Designing a minibinder against the acyltransferase YncA

The target is L-amino acid N-acyltransferase YncA from Paenibacillaceae.

Target sequence: MGHYNKIHFTDKRGRDIVLRAATSADAEQVLAYNRSIFQEAPYLLTTLEEFTITAEDERRWIEDIQQDPDSLILIAIYEGEVAGFLDFQRGHRRRIAHTGSFSINIRRDLRGGGLGTRMLQELITWATARPELEKIWLQVFATNQPAISLYESQGFVQDSLMEKQIKLENGEYVDLVGMGLLLPPKTGEENKG

Starting binder sequence: GEREEVIKLLQKILDTDNPKEIKAYIDQIFDILERFREETKGSKDKEDEELRALFREARHELSTIVQDFAKDAIYTMKNLKEDIASIKRALE

Here is the predicted structure of the unmutated complex.
Amino acid sequence: MGHYNKIHFTDKRGRDIVLRAATSADAEQVLAYNRSIFQEAPYLLTTLEEFTITAEDERRWIEDIQQDPDSLILIAIYEGEVAGFLDFQRGHRRRIAHTGSFSINIRRDLRGGGLGTRMLQELITWATARPELEKIWLQVFATNQPAISLYESQGFVQDSLMEKQIKLENGEYVDLVGMGLLLPPKTGEENKG
Amino acid sequence: GEREEVIKLLQKILDTDNPKEIKAYIDQIFDILERFREETKGSKDKEDEELRALFREARHELSTIVQDFAKDAIYTMKNLKEDIASIKRALE
């Protein structure tokens, strides 16, 4: 996992947050956190009952990310518990290794205090310092306008659309939007020209 | 050998849409990958070194698939099948 200096900050609502890289010791808390997020998001394609993951699955995954200096799992800790989660993974194949994709979610009671914006900014700063990374990207439901607006506010632009990619249980379709941020060129690379 | 056993399990994943069966096959693959790593630890045989590297990559990709399929509202069965097929091709 790439190096990340732990930070402490107070959100807009006065809550004391620690942001740090995850380790395999966090596996049980990460599992509990993810289960709580799944219960809040009934539109997920896979339910916990259909595809059950375990603490060993979480531990294994975090361990694998710990071996990749160009990937990052960032967790937000509030009152000793995981309150936010961001995972960024570099493309594993040579032709896409200049890119990485990520996801971010925030525990419901911590939303609206700026934590999501802060975690995204921390990712952008971290990724910009990596010489191997040139683009970071994500996919989001077209109906998730708050998330899209957040990404646009940080310089992300839509670069793809997959129409009717998701079919909900009620028969309605949702388009899938891809958004990307091209990272600034590294100083040495600009001067080589 | 272990390589062929893993390839067969990957094919079983491609042949089912049952998420519980998919998880069970992935768990069997993880067991094989870990056993091979332990049994070949310290081996300098070129074939063992090459297969350990392939298995390390497969383990990483499978671990990511498990997380994405369980947690990511936009990661679909189609994405899973494409990623599994890619792992299988890399081992063949």

All structures and outcomes described here are computed predictions, and none has been tested in the laboratory.

Problem: With the starting binder as the parent, what does p.Lys20His, in helix 2, do to predicted binding?

Solution: The mutation is predicted to weaken binding and is dropped. Binder Lys20 makes a backbone-to-backbone hydrogen bond with target Glu50, whereas His20 hardly reaches that residue. Histidine has the same backbone groups, so the loss probably reflects a local shift in how the helix sits.

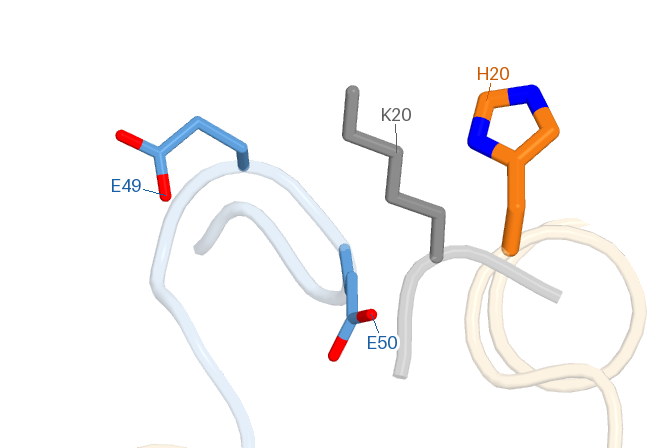
The site of p.Lys20His, with the old side chain in gray, the new one in orange, and target Glu49 and Glu50 in blue. In every panel, a dashed line is a polar contact in that particular model; the text follows the consensus of the predictions, so the two can differ.

Problem: How does the binder respond to p.Val66Phe, which puts an aromatic ring in helix 3?

Solution: The calculation strongly disfavors this mutant, so the parent stays. Binder Val66 rests against target Phe51 and Asp57, but with phenylalanine there the binder cannot be placed reliably on the target. A likely reading is that the space suits a compact side chain and cannot hold a ring.

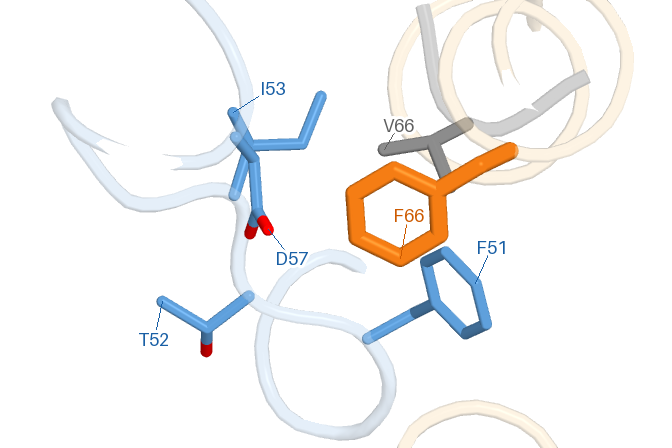
The mutation p.Val66Phe beside target Phe51, Thr52, Ile53 and Asp57.

Problem: What follows when p.Glu61Gln removes a negative charge from binder helix 3?

Solution: Predicted binding is essentially unchanged, and the mutation is not kept. Binder Glu61 only grazes target His92 and Arg93. Gln61 settles against His92, but this closer contact brings no evident benefit.

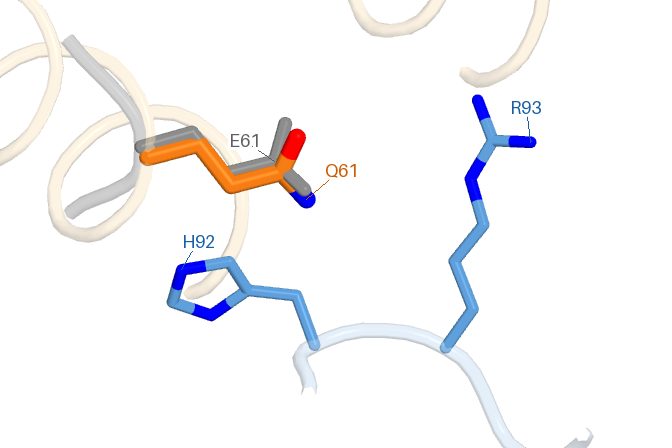
The mutation p.Glu61Gln with target His92 and Arg93.

Problem: How does p.Lys23Pro, in binder helix 2, fare?

Solution: It is predicted to weaken binding greatly and is discarded. Binder Lys23 lies against target Phe51 and Ile53 while forming a salt bridge with Asp57. The mutant has no dependable bound arrangement. Proline lacks lysine's reach and charge and also tends to disrupt helices, so several causes are possible.

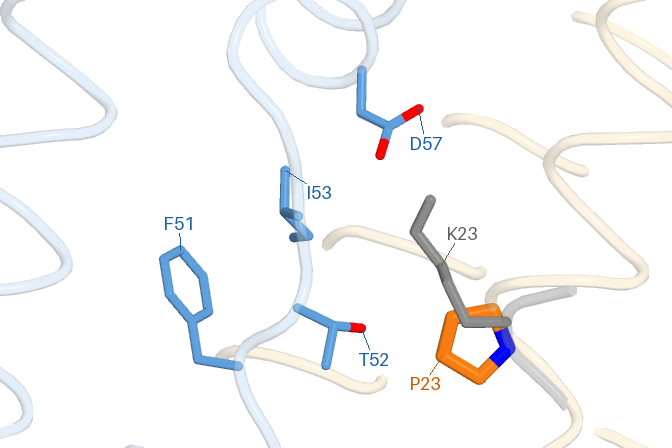
The mutation p.Lys23Pro with target Phe51, Thr52, Ile53 and Asp57.

Problem: What does a large hydrophobic side chain do at the same position, in p.Lys23Phe?

Solution: This mutant is heavily disfavored by the calculation, and lysine stays. Again the model cannot settle on a placement for the binder. Phenylalanine could in principle pack against target Phe51, but it cannot pair with the charge of Asp57, which suggests that hydrophobic bulk alone is insufficient here.

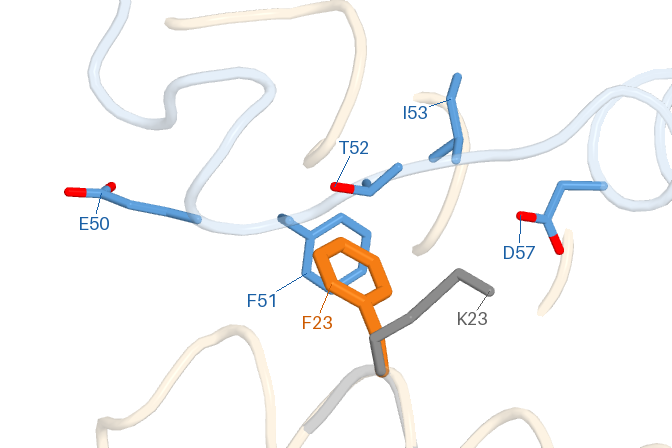
The p.Lys23Phe mutant laid onto the parent's pose, with target Glu50, Phe51, Ile53 and Asp57.

Problem: Histidine offers a ring that can also form hydrogen bonds. What is the outcome of p.Lys23His?

Solution: Binding is predicted to weaken sharply, so the parent is retained. Binder His23 still touches target Phe51, but it loses Ile53 and exchanges the salt bridge to Asp57 for a hydrogen bond. Salt bridges appear elsewhere, from binder Asp27 to target Arg60 and from binder Asp83 to target Arg93, without rescuing the mutant. Being shorter and mostly neutral, histidine seems a poor substitute for lysine.

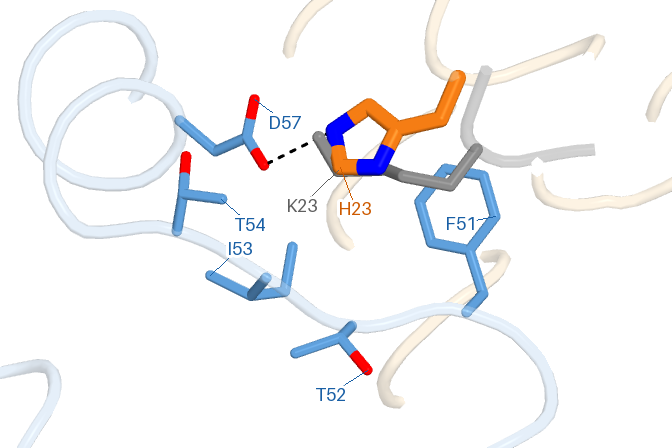
The mutation p.Lys23His near target Phe51, Ile53, Thr54 and Asp57.

Problem: In the binder loop after helix 3, p.Tyr75Glu replaces an aromatic residue with an acid. What happens?

Solution: The calculation disfavors it by a wide margin, and it is set aside. Binder Tyr75 has no persistent contact with the target, yet the mutant yields no trustworthy complex. The contacts do not explain this, although tyrosine might help shape the binder's own loop.

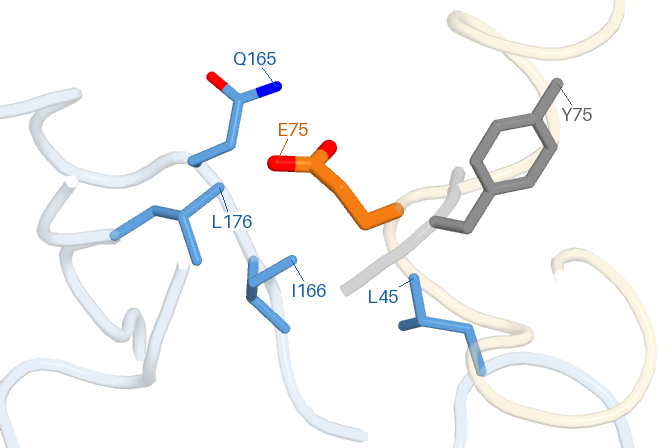
The p.Tyr75Glu mutant overlaid on the parent's pose, with target Leu45, Gln165, Ile166 and Leu176.

Problem: In the same loop, p.Asp72Asn turns an acid into its amide. How does this mutant compare?

Solution: It is predicted to strengthen binding and becomes the parent. Binder residue 72 only brushes target Leu44, both before and after, so no direct contact accounts for the gain. Removing the charge may alter the loop's shape or its electrostatics.

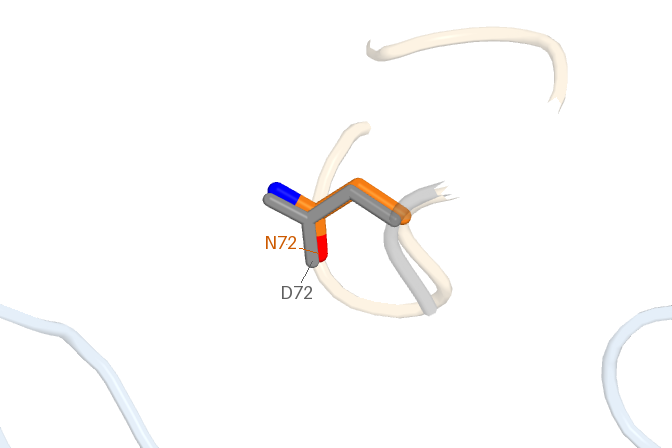
The mutation p.Asp72Asn, with no target residue near enough to be drawn.

Problem: With Asn72 in place, what does p.Lys23Gln do in binder helix 2?

Solution: The mutant is strongly disfavored by the calculation and is rejected. Where binder Lys23 engages target Phe51, Ile53 and Asp57, glutamine leaves the whole binding arrangement uncertain. It is flexible, polar and comfortable in a helix, but uncharged. Taken with proline, phenylalanine and histidine, it suggests that this position needs a positive charge on a long side chain.

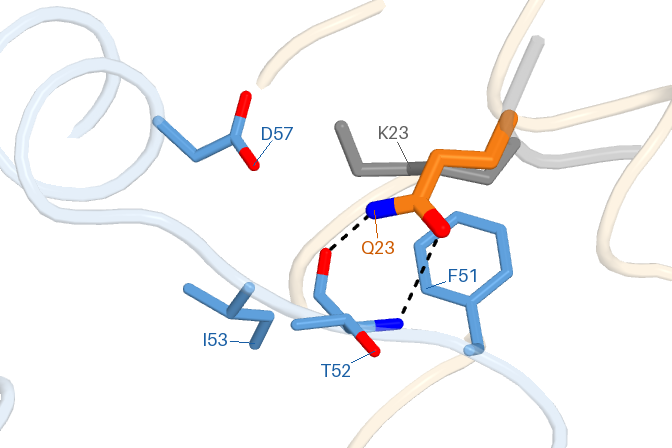
The mutation p.Lys23Gln alongside target Phe51, Thr52, Ile53 and Asp57.

Problem: What is the effect of adding a negative charge to binder helix 4 through p.Ser86Asp?

Solution: The calculation shows no real preference, so serine remains. Binder Ser86 hydrogen-bonds to target Arg93, and Asp86 instead packs against it and forms a salt bridge. Charged groups must shed water to pair, a cost that may cancel the added attraction here.

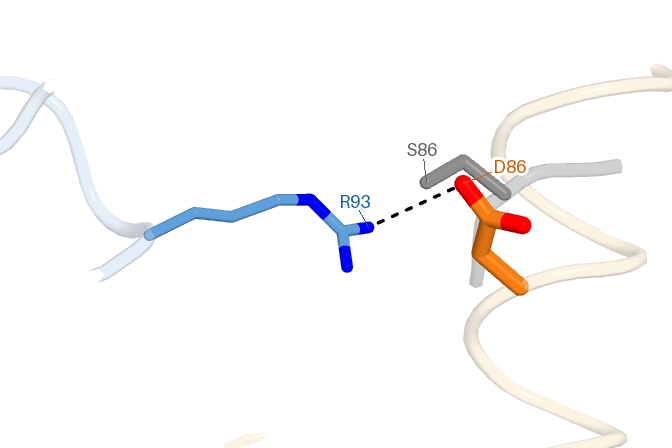
The mutation p.Ser86Asp with target Arg93.

Problem: How does p.Ala70Trp, which greatly enlarges a side chain in binder helix 3, turn out?

Solution: Weaker binding is predicted, and alanine is kept. Binder Ala70 sits against target Phe51 and Ile53. Trp70 retains these and also reaches Leu31, Asn34, Phe38 and Leu48, while binder Lys71 gains a salt bridge to target Asp87. However, binder Lys20 loses its backbone hydrogen bond to target Glu50, and binder Arg59 stops packing against target Asp64. The ring may win its contacts by nudging the rest of the binder out of position.

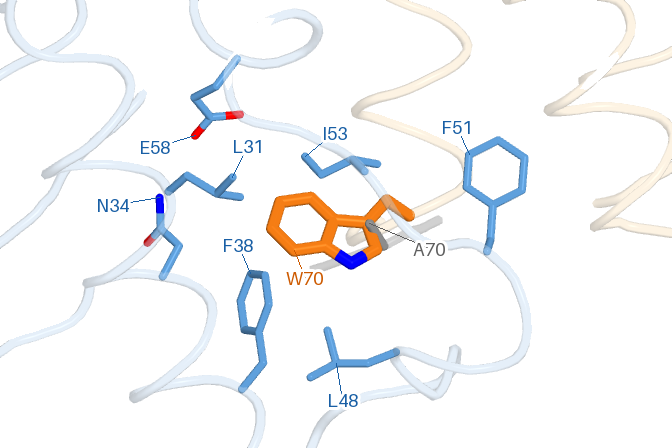
The mutation p.Ala70Trp among target Leu31, Asn34, Phe38, Leu48, Phe51 and Ile53.

Problem: One turn earlier in that helix, what comes of p.Gln67His?

Solution: Predicted binding stays about level, and the parent is unchanged. Binder Gln67 hydrogen-bonds to target Glu58 and the backbone of Asp57, and leans on Trp61. His67 keeps only the Trp61 contact. This suggests that those hydrogen bonds add little overall, or that ring packing makes up for them.

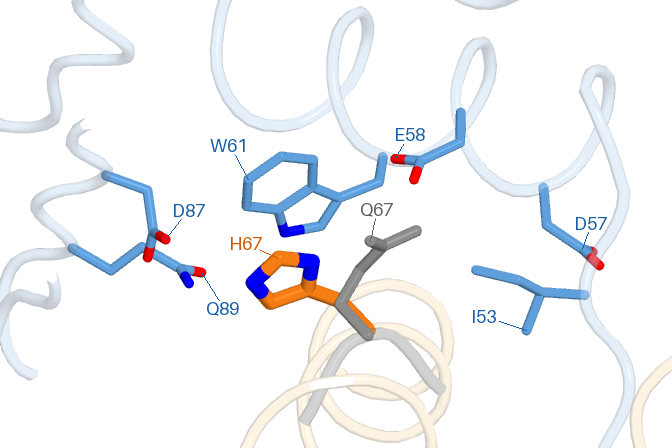
The mutation p.Gln67His with target Asp57, Glu58, Trp61 and their neighbors.

Problem: Also in binder helix 3, p.Arg59His replaces a long cation with a mostly neutral ring. What is the result?

Solution: The calculation favors this mutant, which becomes the parent and carries both His59 and Asn72. Binder Arg59 forms salt bridges with target Glu63 and Asp64, but its charge lies close to that of target Arg60. His59 still packs against Arg60 and Asp64, and hydrogen-bonds to the latter. Relief of repulsion plausibly outweighs the lost bridges.

Other shifts may contribute. Binder Glu34 now pairs with target Arg60, though it also approaches the like-charged Glu56, and binder His60 meets target Asp68. The backbone bond from binder Lys20 to target Glu50 disappears, so it seems dispensable in this setting.

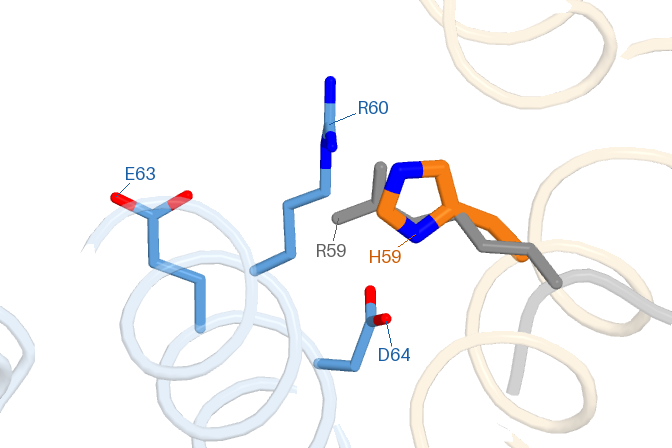
The mutation p.Arg59His with target Arg60, Glu63 and Asp64.

Problem: What happens when p.Ile74Val shortens a side chain in the binder loop after helix 3?

Solution: The mutant is neither favored nor disfavored, and isoleucine stays. Binder Ile74 contacts target Gln139, Ile166 and Leu176, whereas Val74 contacts Phe141 and Leu176. Binder Lys20 also recovers its backbone bond to target Glu50. This patch appears to accept either branched hydrophobic residue.

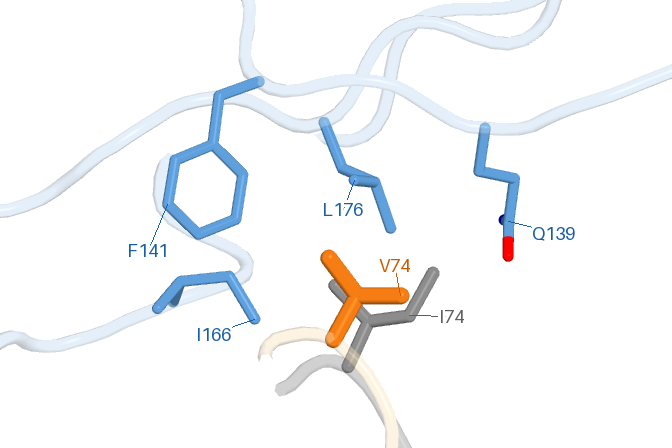
The mutation p.Ile74Val with target Gln139, Phe141, Ile166 and Leu176.

Problem: How does a charge reversal in binder helix 3, p.Asp68Lys, affect the design?

Solution: It is predicted to strengthen binding and is carried into the parent. Neither side chain holds a lasting contact with the target, and the only change elsewhere is that binder Ile74 leaves target Ile166. The contacts therefore offer no explanation. Longer-range attraction to the target's acidic residues is one possibility.

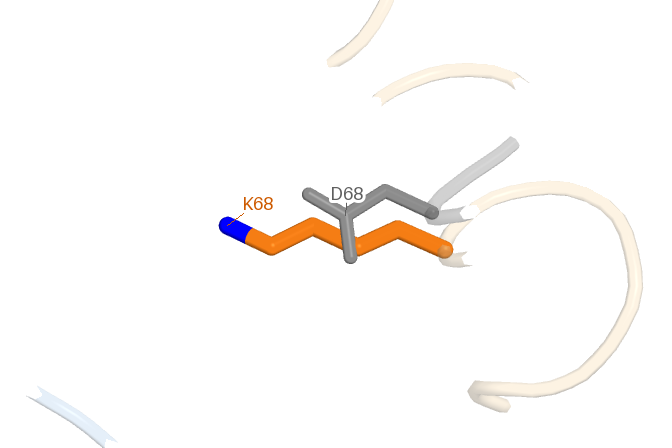
The mutation p.Asp68Lys, with no target residue close enough to show.

Problem: What does the calculation make of p.Ser63Phe, which swaps a hydroxyl for a ring in binder helix 3?

Solution: It strongly disfavors the mutant, and serine is retained. Binder Ser63 fits against target Arg60 and Trp61 and hydrogen-bonds to Asp64. Phe63 touches the same residues but cannot make that bond. Binder Phe30 and His59 both lose contact with target Arg60, and His59 loses its bond to target Asp64. New hydrogen bonds from binder His60 to target Asp64 and His92 do not compensate. The ring probably wedges apart a closely fitted region.

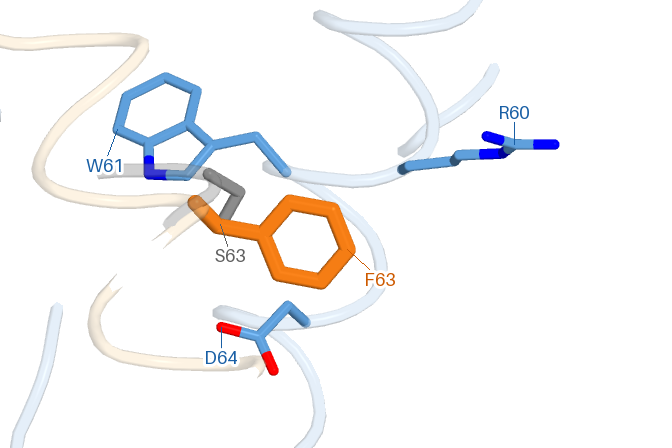
The mutation p.Ser63Phe with target Arg60, Trp61 and Asp64.

The best design overall combines p.Arg59His, p.Asp68Lys and p.Asp72Asn. The calculation favors it greatly over the starting binder and models its interface with confidence.

Final binder sequence: GEREEVIKLLQKILDTDNPKEIKAYIDQIFDILERFREETKGSKDKEDEELRALFREAHHELSTIVQKFAKNAIYTMKNLKEDIASIKRALE

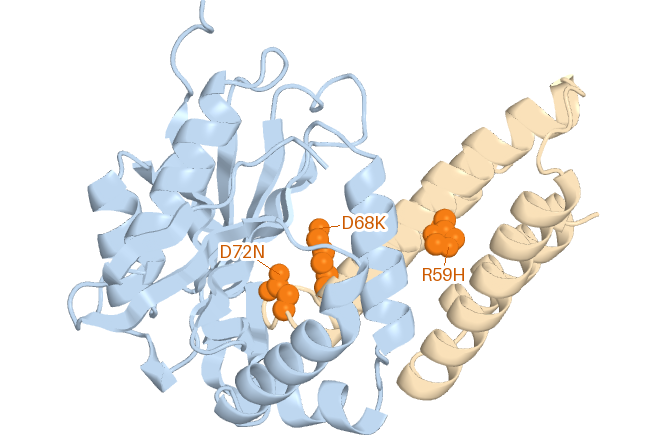
The whole final complex, with the target in pale blue, the binder in pale orange, and side chains that differ from the start as orange spheres.

The predictions favor a binder that surrounds target Phe51 with Pro19, Ile22, Lys23, Val66, Phe69 and Ala70. Binder position 23 appears to need lysine's length and positive charge to reach target Asp57, since every replacement tried is strongly disfavored. Binder positions 66 and 70 do better with compact nonpolar side chains. Opposite target Arg60, Trp61 and Asp64, the preference is for a small hydrogen-bonding residue at binder position 63, and for a mostly neutral one at 59 that can bond to Asp64 without repelling Arg60.

There is more latitude elsewhere in the binder: position 74 accepts isoleucine or valine against target Leu176, position 67 accepts glutamine or histidine against target Trp61, and positions 61 and 86 tolerate the polar swaps tried. Residues with little direct contact also matter, with Lys68 and Asn72 preferred to aspartate and Tyr75 to glutamate. The predictions argue against acids at those three positions, and against bulky aromatic rings at 63, 66 and 70, even where a ring touches more of the target.